# Mutating a nanobody against an Actinomycetota DUF4878 protein

The starting nanobody covered a largely hydrophobic surface of a DUF4878 domain-containing protein from Actinomycetota, spanning several β-strands, the C-terminus and a neighbouring helical patch.

Target sequence: MRRKPTALALAVALAAAFAACGESDQEQAREVAQDYVEASNEGDFEAVCELYSQQFIEELGVGDCAAFVEENSSGAESELELVDVRAREDVATADIDIVSEGGGPIRVGLRMELNDADEWEIVSLQ

Starting nanobody: QVQLQESGGGLVQAGGSLRLSCAASGSTYRISAMGWYRQAPGKQREFVAISDIGGTNYAGSVKGRFTISRDNAKNTVYLQMNSLEPEDTAVYYCNVYEYTKEYWGQGTQVTVSA

The predicted pose of the binder on its target:
Amino acid sequence: MRRKPTALALAVALAAAFAACGESDQEQAREVAQDYVEASNEGDFEAVCELYSQQFIEELGVGDCAAFVEENSSGAESELELVDVRAREDVATADIDIVSEGGGPIRVGLRMELNDADEWEIVSLQ
Amino acid sequence: QVQLQESGGGLVQAGGSLRLSCAASGSTYRISAMGWYRQAPGKQREFVAISDIGGTNYAGSVKGRFTISRDNAKNTVYLQMNSLEPEDTAVYYCNVYEYTKEYWGQGTQVTVSA
């Protein structure tokens, strides 16, 4: 009677271990920074705004976040590249290069913080 | 919209010094980077110096002779140019980033006579 218990037990144990040992804070913060860079380069400015904390959106003082981001984004001649992400406790920073033909790179930053739902959000642009 | 005002260019003899200034106004968010490019007649515009969150960086041809600095209270970047050579003759352009949004000045002429 060995046909099923071993495989099912291993699958359940792996699933439980996988859920308990999810991504590190470092990897989770990196995913948000990567999402920011990807959405920005694709022109998905609504997706960019979904990464911002509500408080940061309020600090921008704009009625339409996506329109603001679109108007203030780099042009099609440049792209953002994620360089590094550092997370410590509930704060993380990302270094991003603006890369353009004939110029650059220019280094800018993101600051991210964990919210009440343990999700990383962008709280300032540096 | 960010507006840039360059000043400090002019005519100087080789070995002399000039200090360029560029003041940014009208920003609605943080000025992340400020710097300088130059374009000599018949050449492509080239990098001179930048101040960004990574610090300062210089083109090799000006390292040790030029110094970039910022006054963040005035949103102003400076380029101190010492030991000027005729090869430094160019229009110098201020380049500023309001986070990822790039702005350029109209340029200021620097002429270094032998």

Nothing was tested at the bench: all structures and binding effects were computed. Numbering is sequential along each chain, without an antibody numbering scheme. Each trial was built on and compared with the template, the best design up to that point.

## Asp52Met

The bottom line on Asp52Met was poorer predicted binding, so it was dropped. In CDR2, Asp52 had hydrogen-bonded to the backbone of target Arg107. Methionine lay against target Ile106 and Arg107 but lost that bond, which nonpolar contact apparently could not replace.

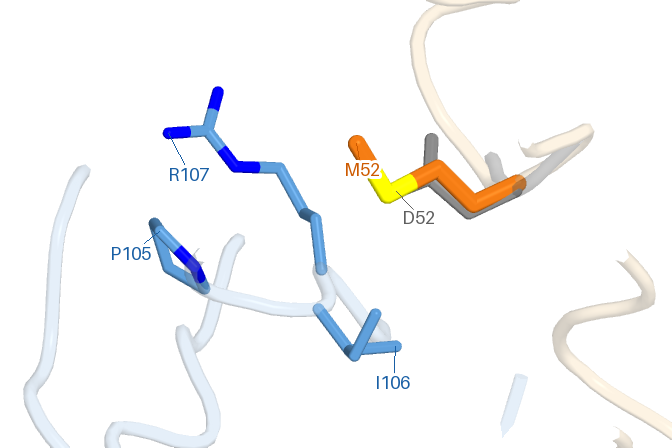
Asp52Met beside target Ile106 and Arg107, with the old side chain gray, the new one orange and target residues blue. Each close-up shows one of several predicted models, with close polar atoms joined by dashes; the text counts only contacts that most of the models share.

## Ser32Ala

Carrying Ser32Ala, the binder was impaired in predicted binding, and serine stayed. This CDR1 residue had only grazed target Val108 and Gln126. Alanine settled against Val108 alone, perhaps too short to span both.

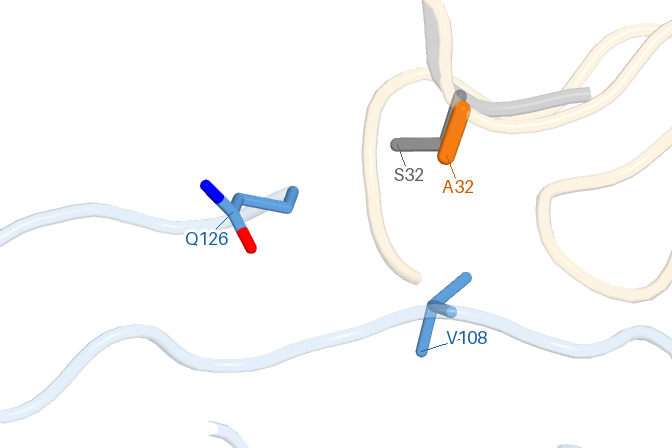
Ser32Ala with target Val108 and Gln126.

## Ile53Phe

Ile53Phe improved predicted binding and entered the template. The CDR2 isoleucine had rested on target Arg107 and Val108. Phenylalanine kept both, reached Thr93, Asp95, Gly109 and Gln126, and formed a main-chain hydrogen bond with Arg107. Its broad ring probably covered these strands more fully.

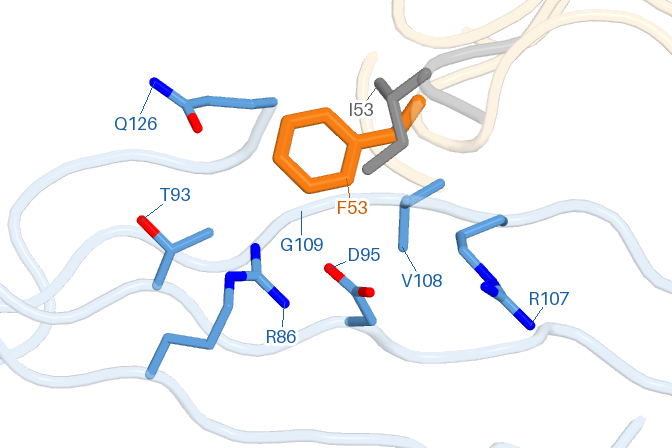
Ile53Phe among target Thr93, Asp95, Arg107, Val108, Gly109 and Gln126.

## Arg30Gly

Predicted affinity after Arg30Gly stood about level with that of the template, which was retained. Glycine gave up this CDR1 arginine's contact with target Gln126 and its hydrogen bond to the Leu125 backbone. Binder Tyr29 and Thr100 also lost hydrogen bonds, but new packing by Tyr29, Ser32 and Tyr99 may have compensated.

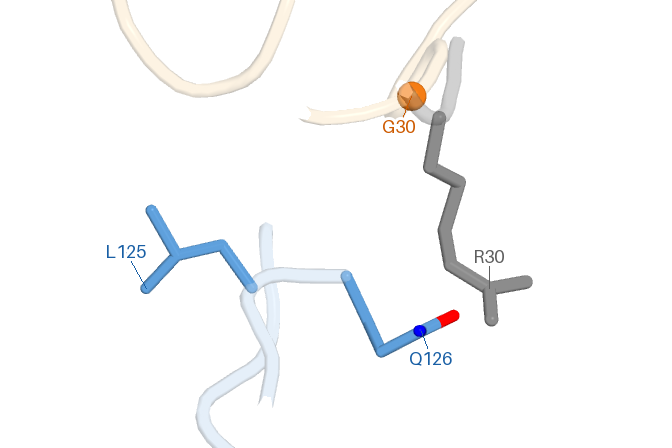
Arg30Gly near target Leu125 and Gln126.

## Phe53His + Lys101Glu

Here Phe53His + Lys101Glu lowered predicted binding sharply, and both were discarded. The pair put a more polar ring on the target's strands and reversed the charge of a CDR3 residue that had touched target Asn72. The complex could not be modelled reliably, and neither mutation could be blamed individually.

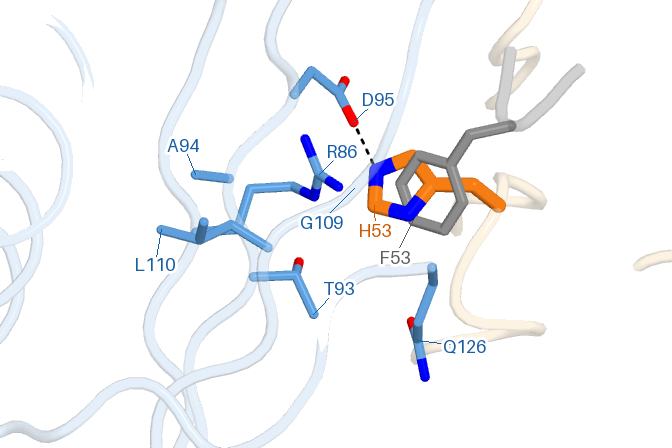
Phe53His with target Arg86, Thr93, Asp95, Gly109 and Gln126.

## Asp52Ser

Bearing Asp52Ser, the binder was predicted to bind much less strongly, so aspartate remained. Serine touched target Ile106 but lost the hydrogen bond to Arg107. The binder shifted, and its Phe53 lost both the Thr93 contact and its own bond to Arg107, suggesting that aspartate had held CDR2 in register.

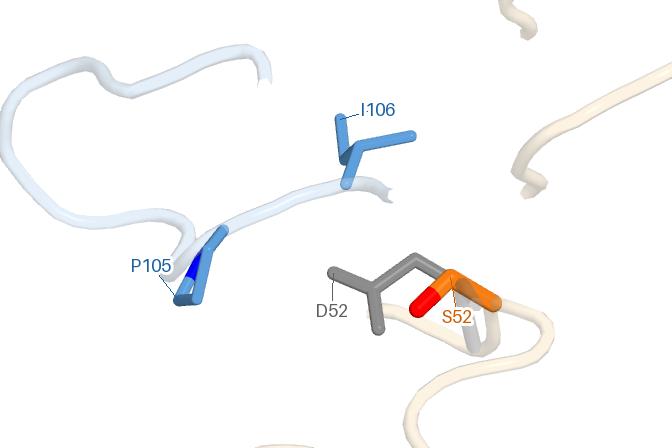
Asp52Ser near target Pro105 and Ile106, with the old binder laid onto the new pose.

## Phe53Val

The bottom line on Phe53Val was weaker predicted binding, and the ring was kept. Valine preserved the main-chain bond to target Arg107 but touched only Arg107 and Val108. A new hydrogen bond from binder Ser32 to the Gln126 backbone apparently did not offset the smaller footprint.

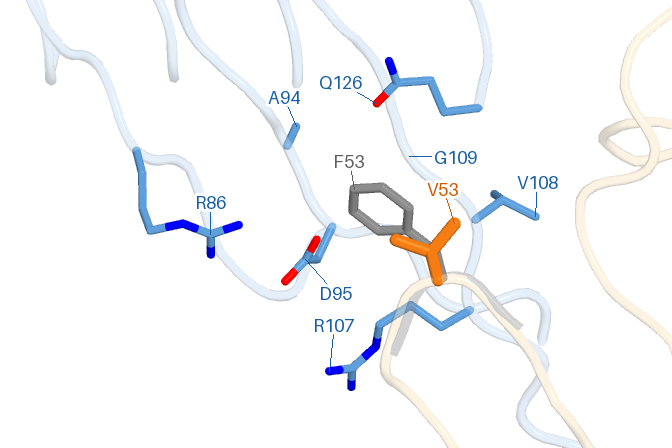
Phe53Val with target Asp95, Arg107, Val108, Gly109 and Gln126.

## Asp52Thr

Carrying Asp52Thr, the binder was severely impaired in predicted binding, and the template stood. No dependable binding geometry emerged. Threonine's hydroxyl presumably could not stand in for the carboxylate that had bonded to the target Arg107 backbone.

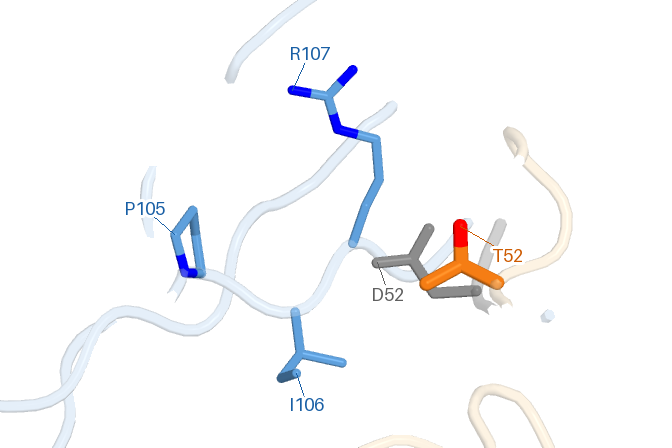
Asp52Thr near target Ile106 and Arg107, with the variant laid onto the earlier design's pose.

## Ser32Gly + Gly54Leu

Ser32Gly + Gly54Leu greatly weakened predicted binding and was set aside. Ser32 had been at the fringe of target Val108 and Gln126, and Gly54 in CDR2 at the fringe of Arg107. The variant's placement was uncertain; a looser CDR1 or crowding by leucine could have been responsible.

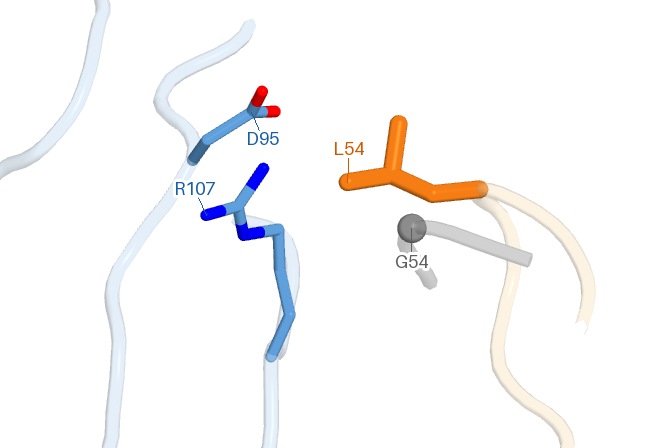
Gly54Leu near target Asp95 and Arg107, with the variant laid onto the earlier design's pose.

## Ser32Ile

Predicted affinity after Ser32Ile stood above that of the template, and the mutation was adopted. Isoleucine turned serine's glancing contacts into packing against both target Val108 and Gln126, probably filling space that alanine could not. In CDR3, Tyr99 also gained a hydrogen bond to target Tyr52 and contacts with Phe68 and Asn72.

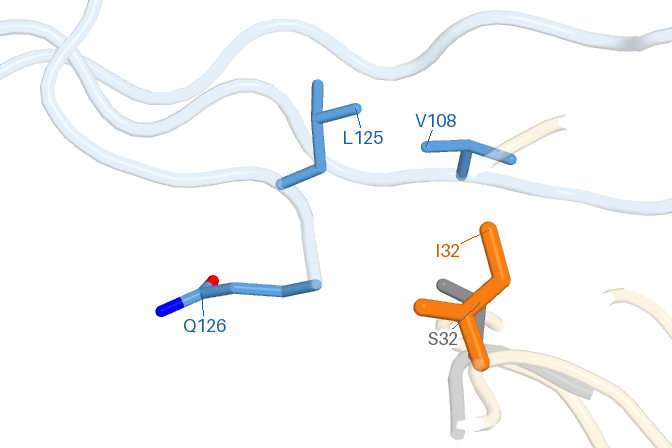
Ser32Ile with target Val108, Leu125 and Gln126.

## Thr100Ser + Glu102Thr

Here Thr100Ser + Glu102Thr lowered predicted binding, and neither was kept. In CDR3, Ser100 retained a backbone hydrogen bond to target Ser74 but lost threonine's contact with Ile98 and bond to Asn72. Thr102 lost glutamate's faint contact with Ser74, and binder Lys101 let go of Asn72. The pair seemed to loosen this loop's hold.

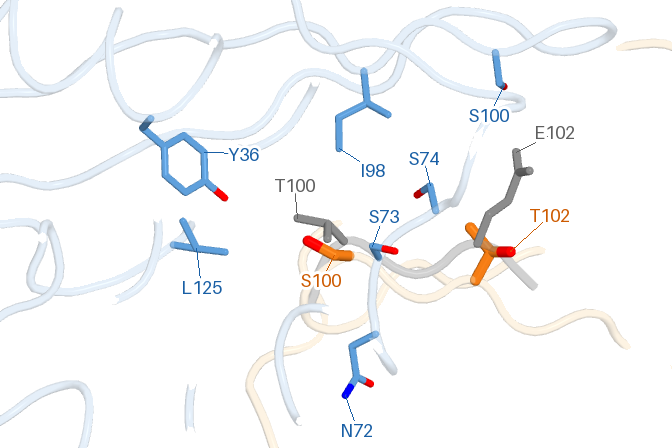
Thr100Ser + Glu102Thr with target Asn72, Ser73, Ser74, Ile98 and Ser100.

## Asp52Gly + Phe53Leu

Bearing Asp52Gly + Phe53Leu, the binder was predicted to bind far less strongly, and the pair was rejected. No convincing complex was obtained. Both the carboxylate bonded to target Arg107 and the ring beside it were gone, so either loss, or both, could have unseated CDR2.

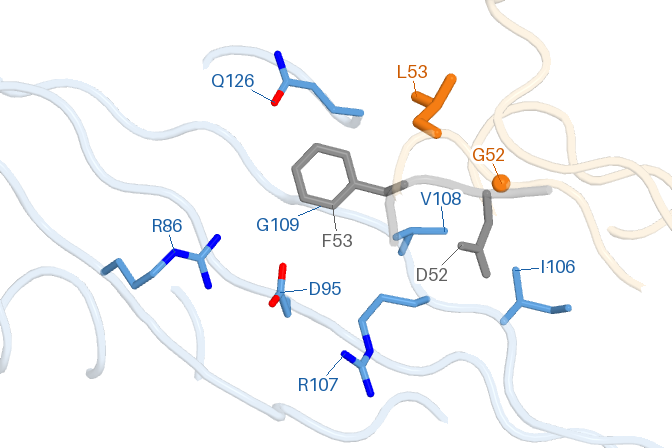
Asp52Gly + Phe53Leu with target Ile106, Arg107, Val108, Gly109 and Gln126.

## Phe53Val on the Ile32 template

The bottom line on Phe53Val was again poorer predicted binding, leaving the template unchanged. Valine still reached only target Arg107 and Val108, and this time the main-chain hydrogen bond was also lost. The bulkier residue at binder position 32 apparently did not make the ring dispensable.

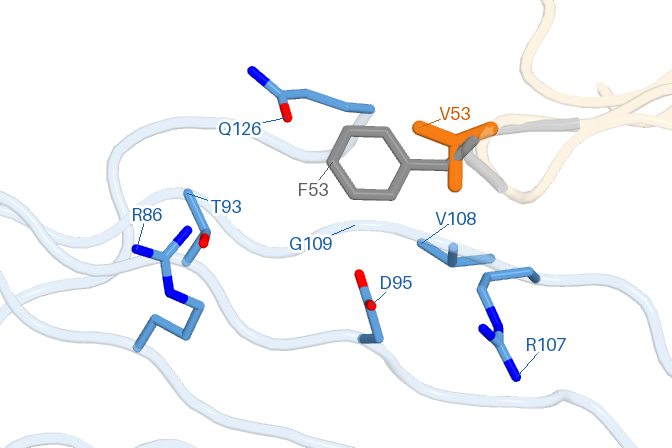
Phe53Val with target Thr93, Arg107, Val108, Gly109 and Gln126.

## Phe53Ile

Carrying Phe53Ile, a return to the starting residue, the binder was impaired in predicted binding, and phenylalanine stayed. Isoleucine touched target Arg107, Val108, Gly109 and Gln126 but missed Thr93 and the main-chain bond. Hydrophobicity without the ring's reach seemed insufficient.

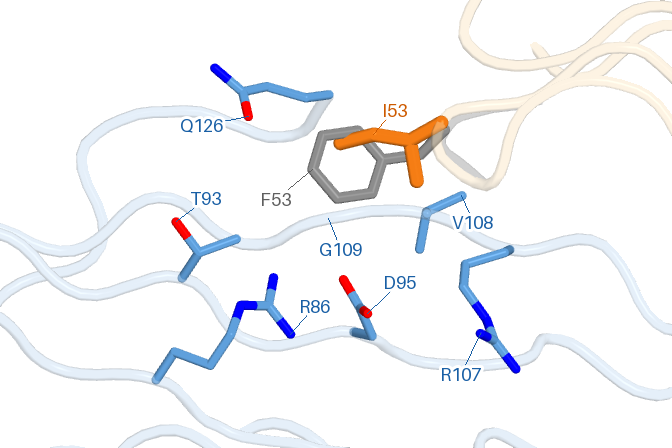
Phe53Ile with target Thr93, Arg107, Val108, Gly109 and Gln126.

## Tyr29Ser

Tyr29Ser weakened predicted binding and was dropped. The CDR1 tyrosine had lain against Leu60 and Phe68 in the target's helices, whereas serine made no lasting contact. Binder Arg30 picked up Leu60, but probably could not replace an aromatic ring on this hydrophobic patch.

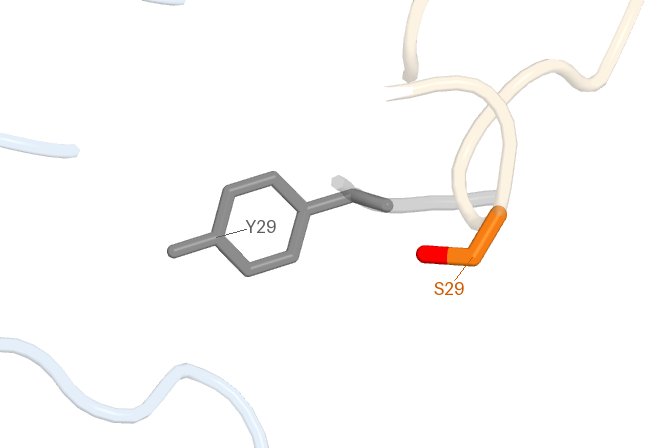
Tyr29Ser, with the old binder laid onto the new pose and no target residue close enough to be drawn.

## Tyr29Val

Predicted affinity after Tyr29Val stood below that of the template, so tyrosine remained. Valine kept target Phe68 but lost Leu60. Taken with the serine result, this suggested that the position needed size as well as nonpolar character.

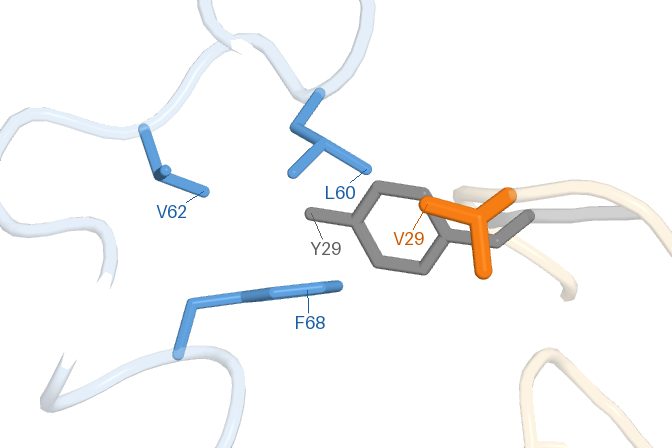
Tyr29Val with target Leu60, Val62 and Phe68.

## Ile32Val + Tyr99Phe

Here Ile32Val + Tyr99Phe raised predicted binding, and both joined the template. Val32 kept target Val108 and Gln126. Phe99 gave up the hydrogen bond to target Tyr52 but added Val69 to its contacts with Phe68, Asn72 and Leu125, plausibly suiting that mostly nonpolar site. Binder Tyr29 traded Phe68 for Phe56 and bonded to the Leu125 backbone, while Thr100 gained a main-chain bond with Asn72. Neither mutation was tried alone, so the gain belonged to the pair.

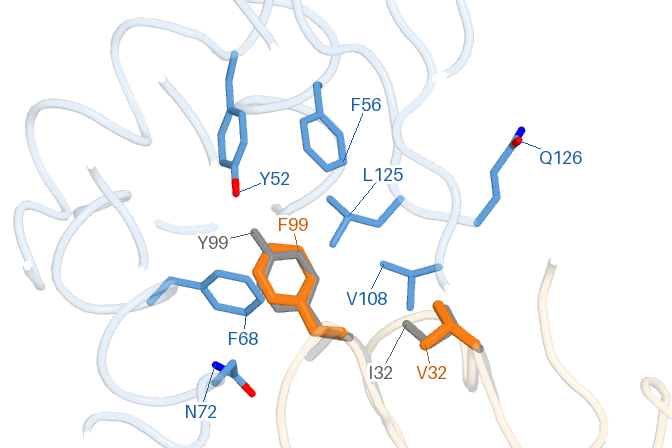
Ile32Val + Tyr99Phe with target Tyr52, Phe68, Asn72, Val108, Leu125 and Gln126.

## Phe53Leu

Bearing Phe53Leu, the binder was predicted to bind much less strongly, and the mutation was discarded. Leucine held target Arg107, Val108 and the main-chain bond but lost Thr93, Gly109 and Gln126. Binder Ala33, Tyr37 and Phe99 also lost contacts, hinting that the ring had steadied the wider interface.

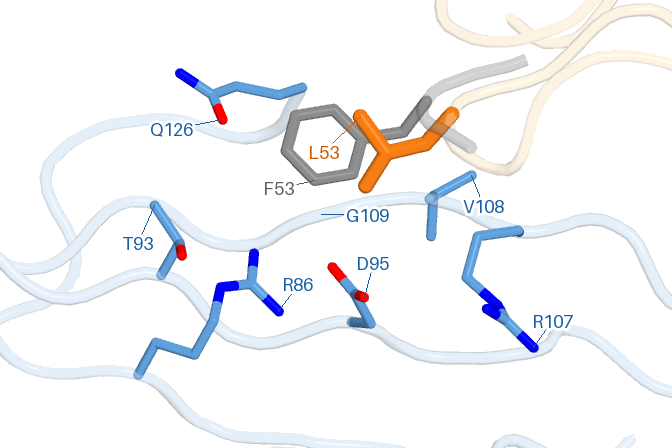
Phe53Leu with target Thr93, Arg107, Val108, Gly109 and Gln126.

## Tyr97Glu

The bottom line on Tyr97Glu was far poorer predicted binding, and tyrosine was retained. This CDR3 ring had rested on target Ile98 and Ile106. With glutamate the binder could not be placed reliably, probably because a charge had replaced an aromatic face against nonpolar side chains.

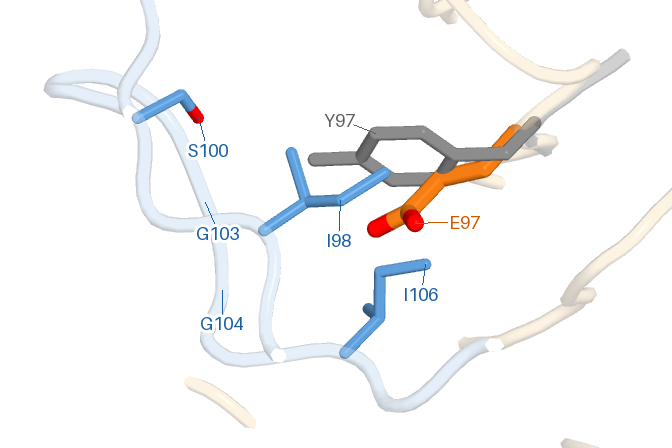
Tyr97Glu near target Ile98 and Ile106, with the variant laid onto the earlier design's pose.

## The resulting design

The best design carried Ser32Val + Ile53Phe + Tyr99Phe. It was predicted to bind far better than the starting nanobody, and its interface was modelled with confidence.

Final nanobody: QVQLQESGGGLVQAGGSLRLSCAASGSTYRIVAMGWYRQAPGKQREFVAISDFGGTNYAGSVKGRFTISRDNAKNTVYLQMNSLEPEDTAVYYCNVYEFTKEYWGQGTQVTVSA

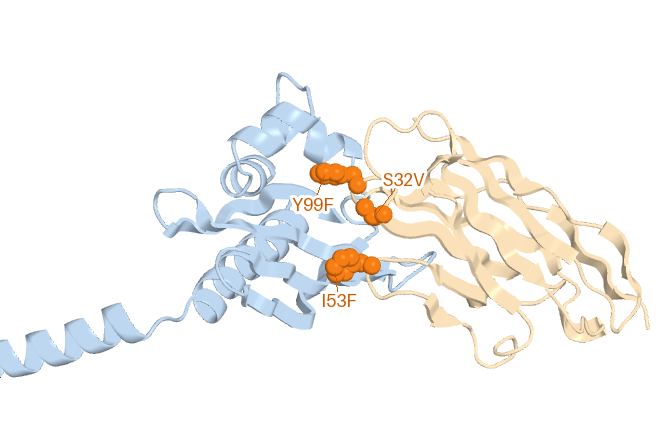
The whole final complex, with the target pale blue, the binder pale orange and side chains that differ from the start shown as orange spheres.

## What this target wants from a binder

On the strands, the predictions favored Asp52 bonded to the target Arg107 backbone, beside Phe53 spread over Thr93, Arg107 to Gly109 and Gln126. They also favored a branched hydrophobic residue at binder position 32 against target Val108 and Gln126, and Tyr97 over target Ile98 and Ile106.

On the helices, they favored aromatic rings: Tyr29 against target Phe56 and Leu60, and Phe99, introduced together with Val32, against Phe68, Val69 and nearby Leu125. Binder Thr100 to Glu102 added hydrogen bonds around target Asn72, whereas Arg30 appeared dispensable in the one template tested.

The predictions argued against replacing Asp52, putting aliphatic residues at position 53, using small side chains at 29 or 32, and placing a negative charge at 97.